# Substitutions in a minibinder against archease

The target is archease from the TACK group.

Target sequence: MRWYRELPHMSDALMEAYGRTMPEVFANAARAMMSIMLDVRRVRGALEERCEVQGDDVENLLYNWLECVLNKLQVDGNAFTRFHIDMDDRGTRLSAIMKGERYDPSRHGMGREVKAVTYHMMSVGRRDGLYYARFLLDL

Starting minibinder: NPYPLTPDKAREIFLRHARNQNAQQMAGVARRVVQLYREARAAGDGEAERGAGEVVAWLREEALKLPPKTQALLQGILAQA

All structures and binding effects described here come from computation, not from laboratory measurement.

## Step 1: G28S

Should G28S be made, recognition of the target is predicted to improve. G28, in the binder's second helix, only grazes target V75. Serine adds a small hydroxyl-bearing side chain that hydrogen-bonds to target N71, which probably explains the gain. This variant becomes the reference, the best design so far and the basis for the next substitution.

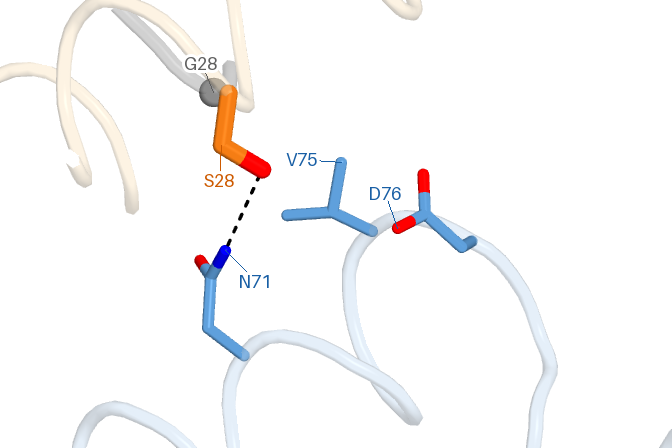
G28S near target N71, V75 and D76, with the old side chain gray, the new one orange and target residues blue. Throughout, dashed lines are the polar contacts of just the one model drawn; only those that persist from model to model count as bonds in the text.

## Step 2: Y3L/V29A

Y3L/V29A against the reference: a large predicted binding advantage to the reference. Y3, in the binder's N-terminal loop, lies against target M37, Y103 and E113 and hydrogen-bonds to the M37 backbone. Binder V29, in helix 2, just brushes target N71 and V75. The variant cannot be placed on the target with confidence, so its contacts are unknown and neither substitution can be singled out.

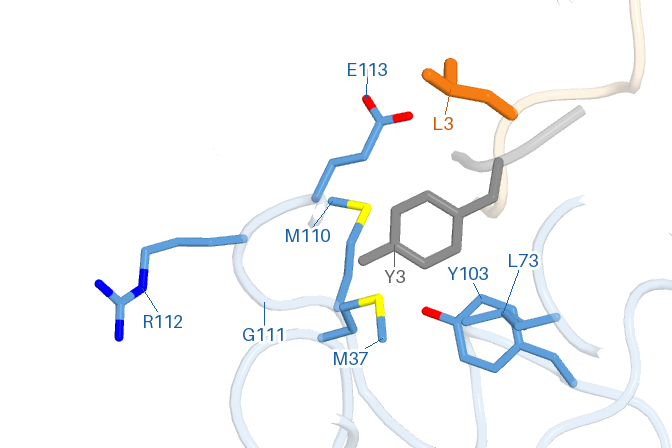
Y3L, laid onto the earlier design's pose, near target M37, Y103 and E113.

## Step 3: L5M

The predicted outcome of L5M for engagement of the target is a loss. Both side chains at this binder loop position rest against target V75, but with methionine, binder Y3 loses its packing and hydrogen bond with target M37. Branched leucine may hold the loop in place better than flexible methionine. L5 stays.

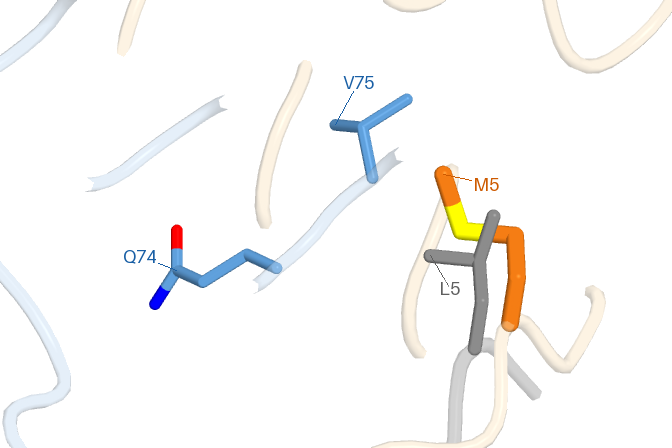
L5M beside target Q74 and V75.

## Step 4: A52W/Q71R

In the presence of A52W/Q71R, modelled binding appears enhanced. These binder positions, in helices 3 and 4, make no lasting contact with the target before or after, so contacts do not explain the gain. Both substitutions enter the reference.

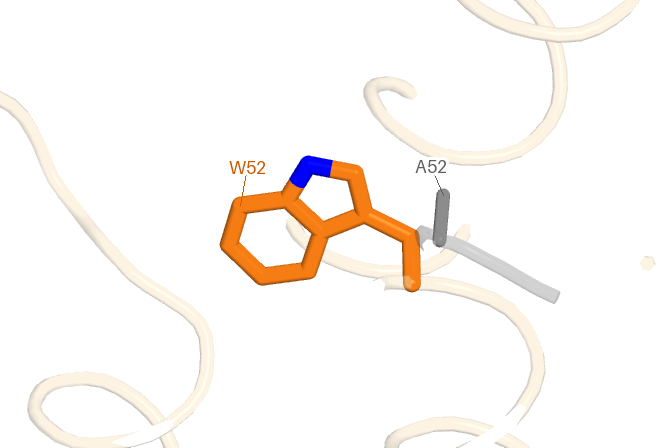
A52W, with no target residue close enough to be drawn.

## Step 5: N1Q/S28G

Should N1Q/S28G be made, recognition is expected to deteriorate sharply. At the binder's N-terminus, glutamine keeps asparagine's faint contact with target Y103 and P105 and also brushes L73. Glycine at 28 gives up the hydrogen bond to target N71. That fits step 1, although N1Q may share responsibility. The reference stands.

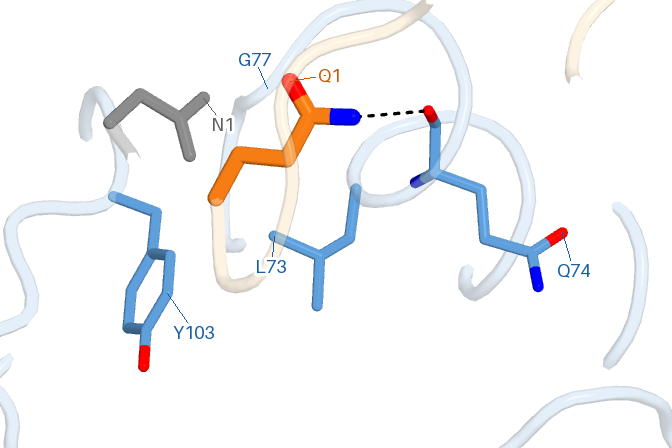
N1Q near target L73, Q74, G77 and Y103, with the old binder laid onto the new pose.

## Step 6: P4E/A63V

P4E/A63V against the reference: a large predicted binding advantage to the variant. Neither binder position, 4 in the loop or 63 in helix 3, holds a steady target contact in either design.

Other contacts shift, however. Binder N1 settles against target Y103 and P105, and binder Y3 against L73, while binder P2 loses its packing with P105 and binder N20 with Y63. Replacing a rigid proline may let the loop reseat, but the two substitutions cannot be separated. Both are carried forward.

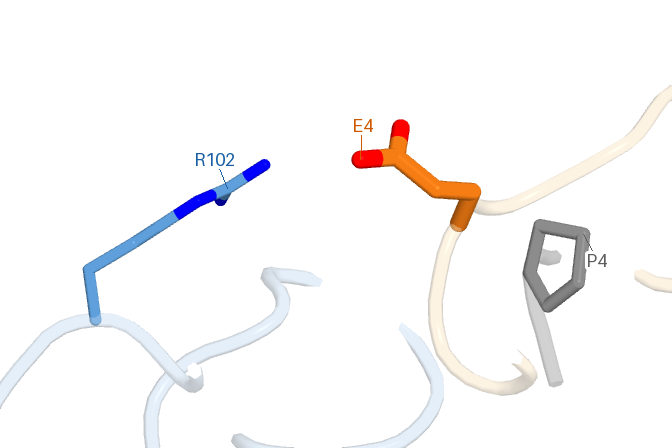
P4E near target R102.

## Step 7: Y3E

The predicted outcome of Y3E for engagement is a large loss. The binder's tyrosine lies against target L73, Y103 and E113. Glutamate abandons that packing and brings a negative charge near E113, both likely penalties. Binder N1 also loses its packing with target Y103, and binder Q24 its hydrogen bond to the target's E52 backbone. Y3 is retained.

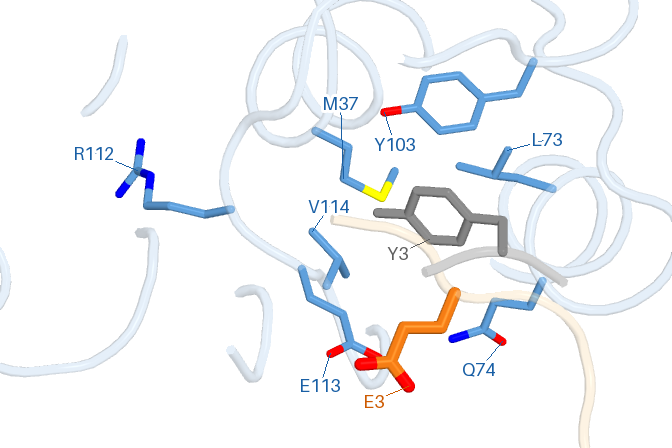
Y3E among target L73, Y103 and E113.

## Step 8: Y3F/H17Q

With Y3F/H17Q present, predicted binding appears diminished. Phenylalanine keeps the binder tyrosine's packing partners and adds target M37. In helix 1, binder H17 hydrogen-bonds to target N71, whereas glutamine bonds to E67. Binder N1's packing with target P105 and binder Q24's bond to E52 also disappear. Keeping the ring may limit the damage relative to Y3E, but either substitution could cause the loss. Neither is kept.

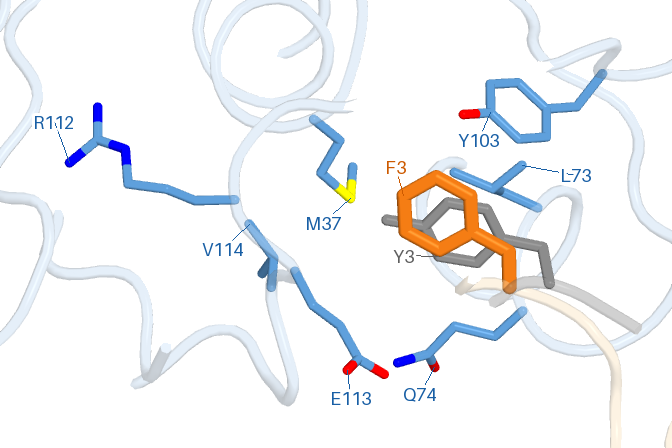
Y3F among target M37, L73, Y103 and E113.

## Step 9: I13E/R16M

Should I13E/R16M be made, recognition is predicted to deteriorate greatly. Binder R16, in helix 1, forms a salt bridge with target E67, hydrogen-bonds to Q74 and the K115 backbone, and leans on A116. Methionine has neither the charge nor the hydrogen-bond donors, and only skims this site. Binder I13 covers target Q74 and V75, while glutamate packs against Q74 alone. Both changes plausibly hurt, and the reference stands.

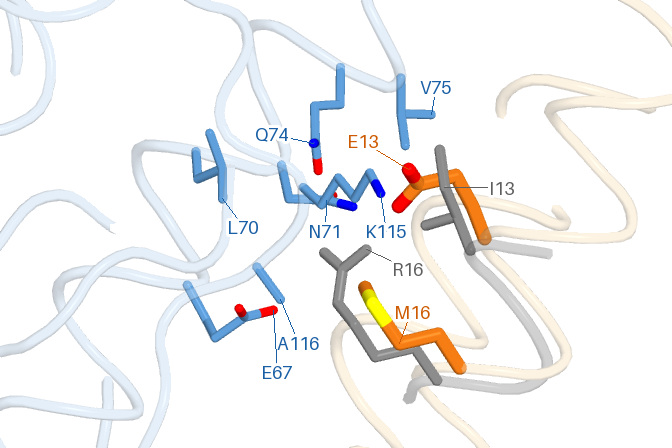
R16M and I13E near target E67, Q74, V75, K115 and A116.

## Step 10: Q24H/Q25Y

Comparing Q24H/Q25Y with the reference, the predicted binding advantage goes to the reference. In binder helix 2, histidine loses Q24's hydrogen bond to the target's E52 backbone. Tyrosine trades Q25's bond and packing with target N71 for backbone bonds to N64 and C68 and packing against E67 and C68. Binder L5 also slips from target V75. The new contacts apparently do not repay these losses.

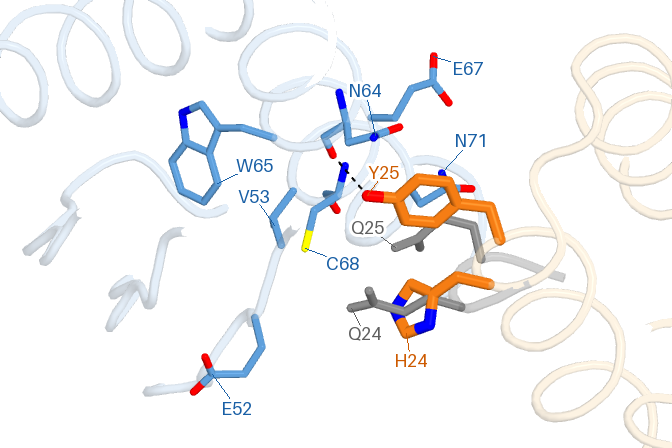
Q25Y and Q24H near target E52, N64, E67, C68 and N71.

## Step 11: N1F/S28I

For N1F/S28I, the computed outcome for engagement is a large loss. Phenylalanine meets target Y103 and P105, as binder N1 does. Isoleucine rests against target V75 but cannot make serine's hydrogen bond to N71, and binder Q24's bond to target E52 is lost too. A small polar residue seems to suit position 28, though position 1 again changes alongside it. Both substitutions are dropped.

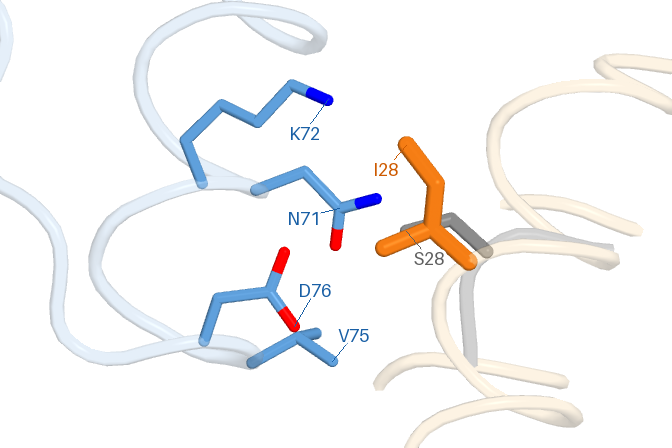
S28I near target N71, K72, V75 and D76.

## Step 12: Q24R/V29A

In the presence of Q24R/V29A, modelled binding appears greatly diminished. Arginine only grazes target E52, forming no salt bridge and losing binder Q24's backbone hydrogen bond. Alanine keeps only a faint touch on target V75, and binder L5 loses its packing there. Both variants containing V29A fare much worse, so valine may help support the binder's helix, but it is never changed alone. The reference is unchanged.

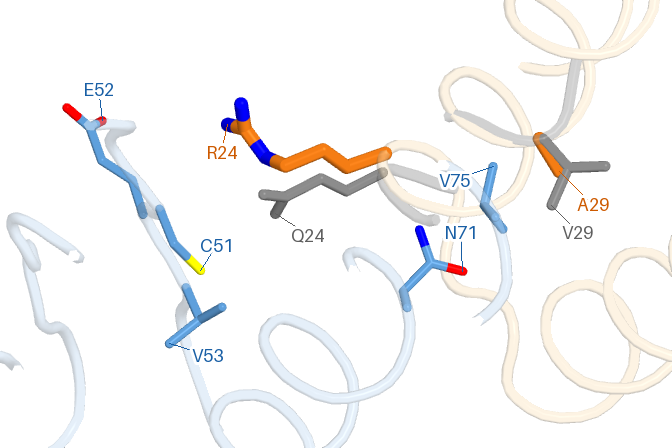
Q24R and V29A near target E52, N71 and V75.

## Step 13: R16L/R32K

Should R16L/R32K be made, recognition is expected to deteriorate. Leucine keeps binder R16's contact with target A116 but none of its polar bonds. Binder R32, in helix 2, lies against target V75 and hydrogen-bonds to its backbone, despite the like charge of target R102 nearby. Lysine keeps the packing and exchanges that bond for a salt bridge with target D76, which may partly offset the loss at 16. Both arginines stay.

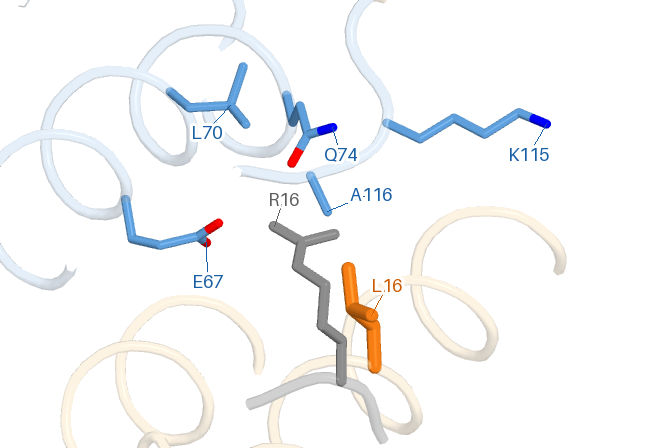
R16L near target E67, Q74, K115 and A116.

## Step 14: Y3V

Y3V against the reference: a large predicted binding advantage to the reference. Valine still meets target L73 and Y103 but no longer reaches E113. As with Y3E, binder N1 loses its packing with target Y103, and binder Q24 its bond to E52. Since valine is uncharged, this suggests that position 3 needs the size and flat face of a ring, beyond merely avoiding repulsion.

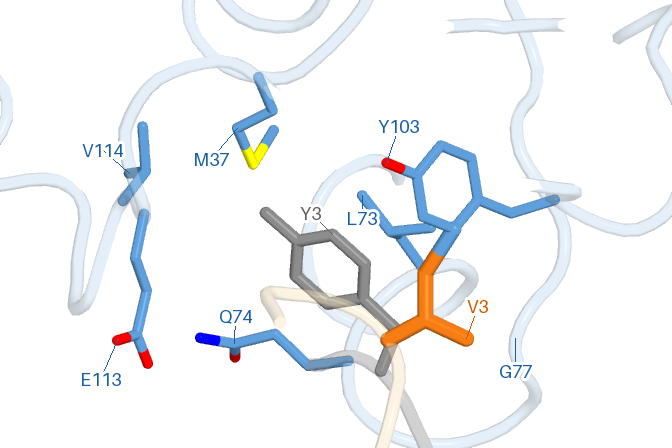
Y3V among target L73, Y103 and E113.

## Step 15: P2I/I13D

The predicted outcome of P2I/I13D for engagement is a large loss. Isoleucine at binder position 2 keeps proline's contact with target M110 and adds E113. Short, charged aspartate at 13 hardly reaches target Q74 and V75. Binder R16 also loses its bond to the target's K115 backbone, and binder N1 and Y3 lose packing with P105 and E113, respectively. Together with step 9, this suggests that acids suit position 13 poorly, though neither acid is tested alone. The pair is dropped.

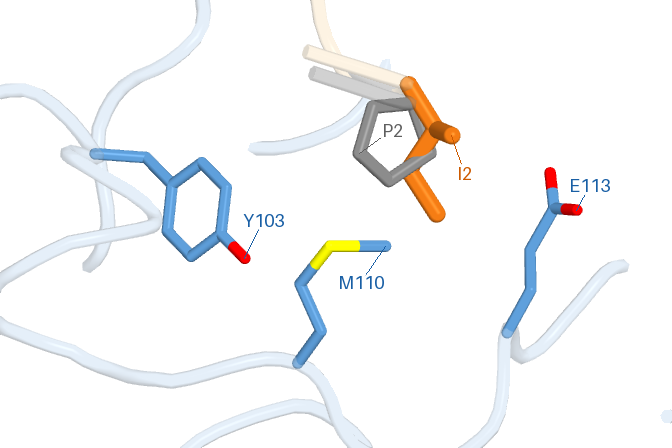
P2I near target Y103, M110 and E113.

## Step 16: Y3F/Q24K

With Y3F/Q24K present, predicted binding appears diminished. The binder's phenylalanine meets target M37, L73 and Y103 but loses E113, while lysine preserves the hydrogen bond to the target's E52 backbone. Both variants containing Y3F fall behind, hinting that tyrosine's hydroxyl matters, although each carries a second substitution. The reference stands.

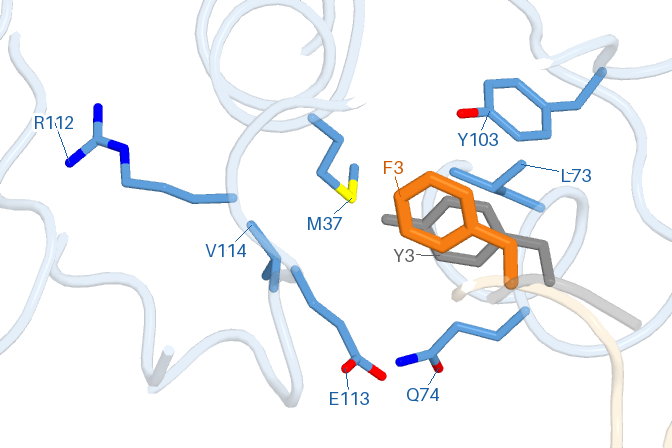
Y3F beside target M37, L73, Y103 and E113.

## Step 17: Q25W

Should Q25W be made, recognition is predicted to continue essentially unaltered. Tryptophan spreads over target V53, E67 and C68, while the hydrogen bonds from binder positions 25 and 28 to target N71 both disappear. Broad packing apparently compensates, so those bonds are not indispensable. With no clear gain, Q25 stays.

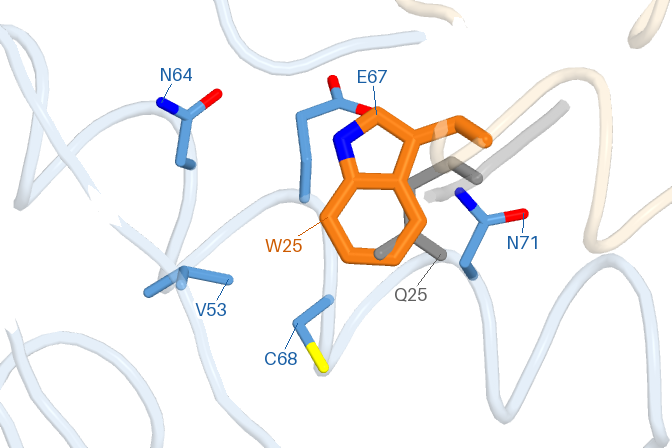
Q25W near target V53, E67, C68 and N71.

## Step 18: R32Y

R32Y against the reference: a large predicted binding advantage to the reference. Tyrosine lies against target V75 and D76 and removes the like-charge pairing with R102, but loses the hydrogen bond to the V75 backbone. Arginine and lysine each make a polar interaction here, and the lack of one may be what costs tyrosine. Binder R32 is retained.

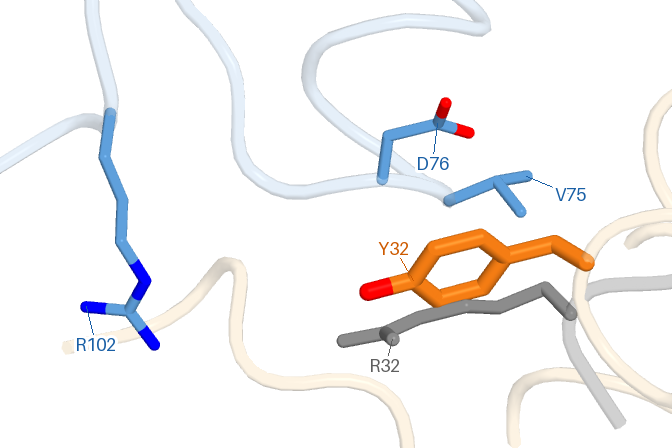
R32Y near target V75, D76 and R102.

## The resulting design

The best design is the reference from step 6, carrying P4E/G28S/A52W/A63V/Q71R. Its interface is confidently modelled, and it is predicted to bind far better than the starting design.

Final sequence: NPYELTPDKAREIFLRHARNQNAQQMASVARRVVQLYREARAAGDGEAERGWGEVVAWLREEVLKLPPKTRALLQGILAQA

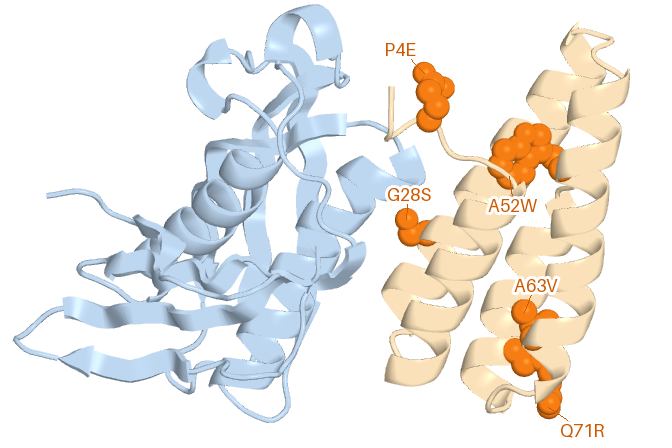
The final complex, with the target pale blue, the binder pale orange and side chains that differ from the start shown as orange spheres.

## What this target wants from a binder

In the binder's N-terminal loop, the predictions favor tyrosine at 3, against target L73, Y103 and E113, and leucine at 5, against V75. N1 and P2 add packing with target Y103, P105 and M110.

In helix 1, they favor nonpolar isoleucine at 13, over target Q74 and V75, and arginine at 16, linking E67, Q74 and the K115 backbone, though this evidence comes from paired substitutions. Binder K9 pairs with target E113, and binder H17 and N20 hydrogen-bond to N71 and Y63.

In helix 2, they favor glutamine at 24 for the target's E52 backbone, a small hydrogen-bonding serine at 28 for N71, and arginine at 32 for the V75 backbone. Position 25 accepts glutamine or tryptophan.

The predictions argue against small or acidic residues at 3, methionine at 5 and tyrosine at 32, and less directly against acids at 13, nonpolar residues at 16 and alanine at 29. Positions away from the interface also deserve attention, since four of the five retained substitutions make no steady target contact.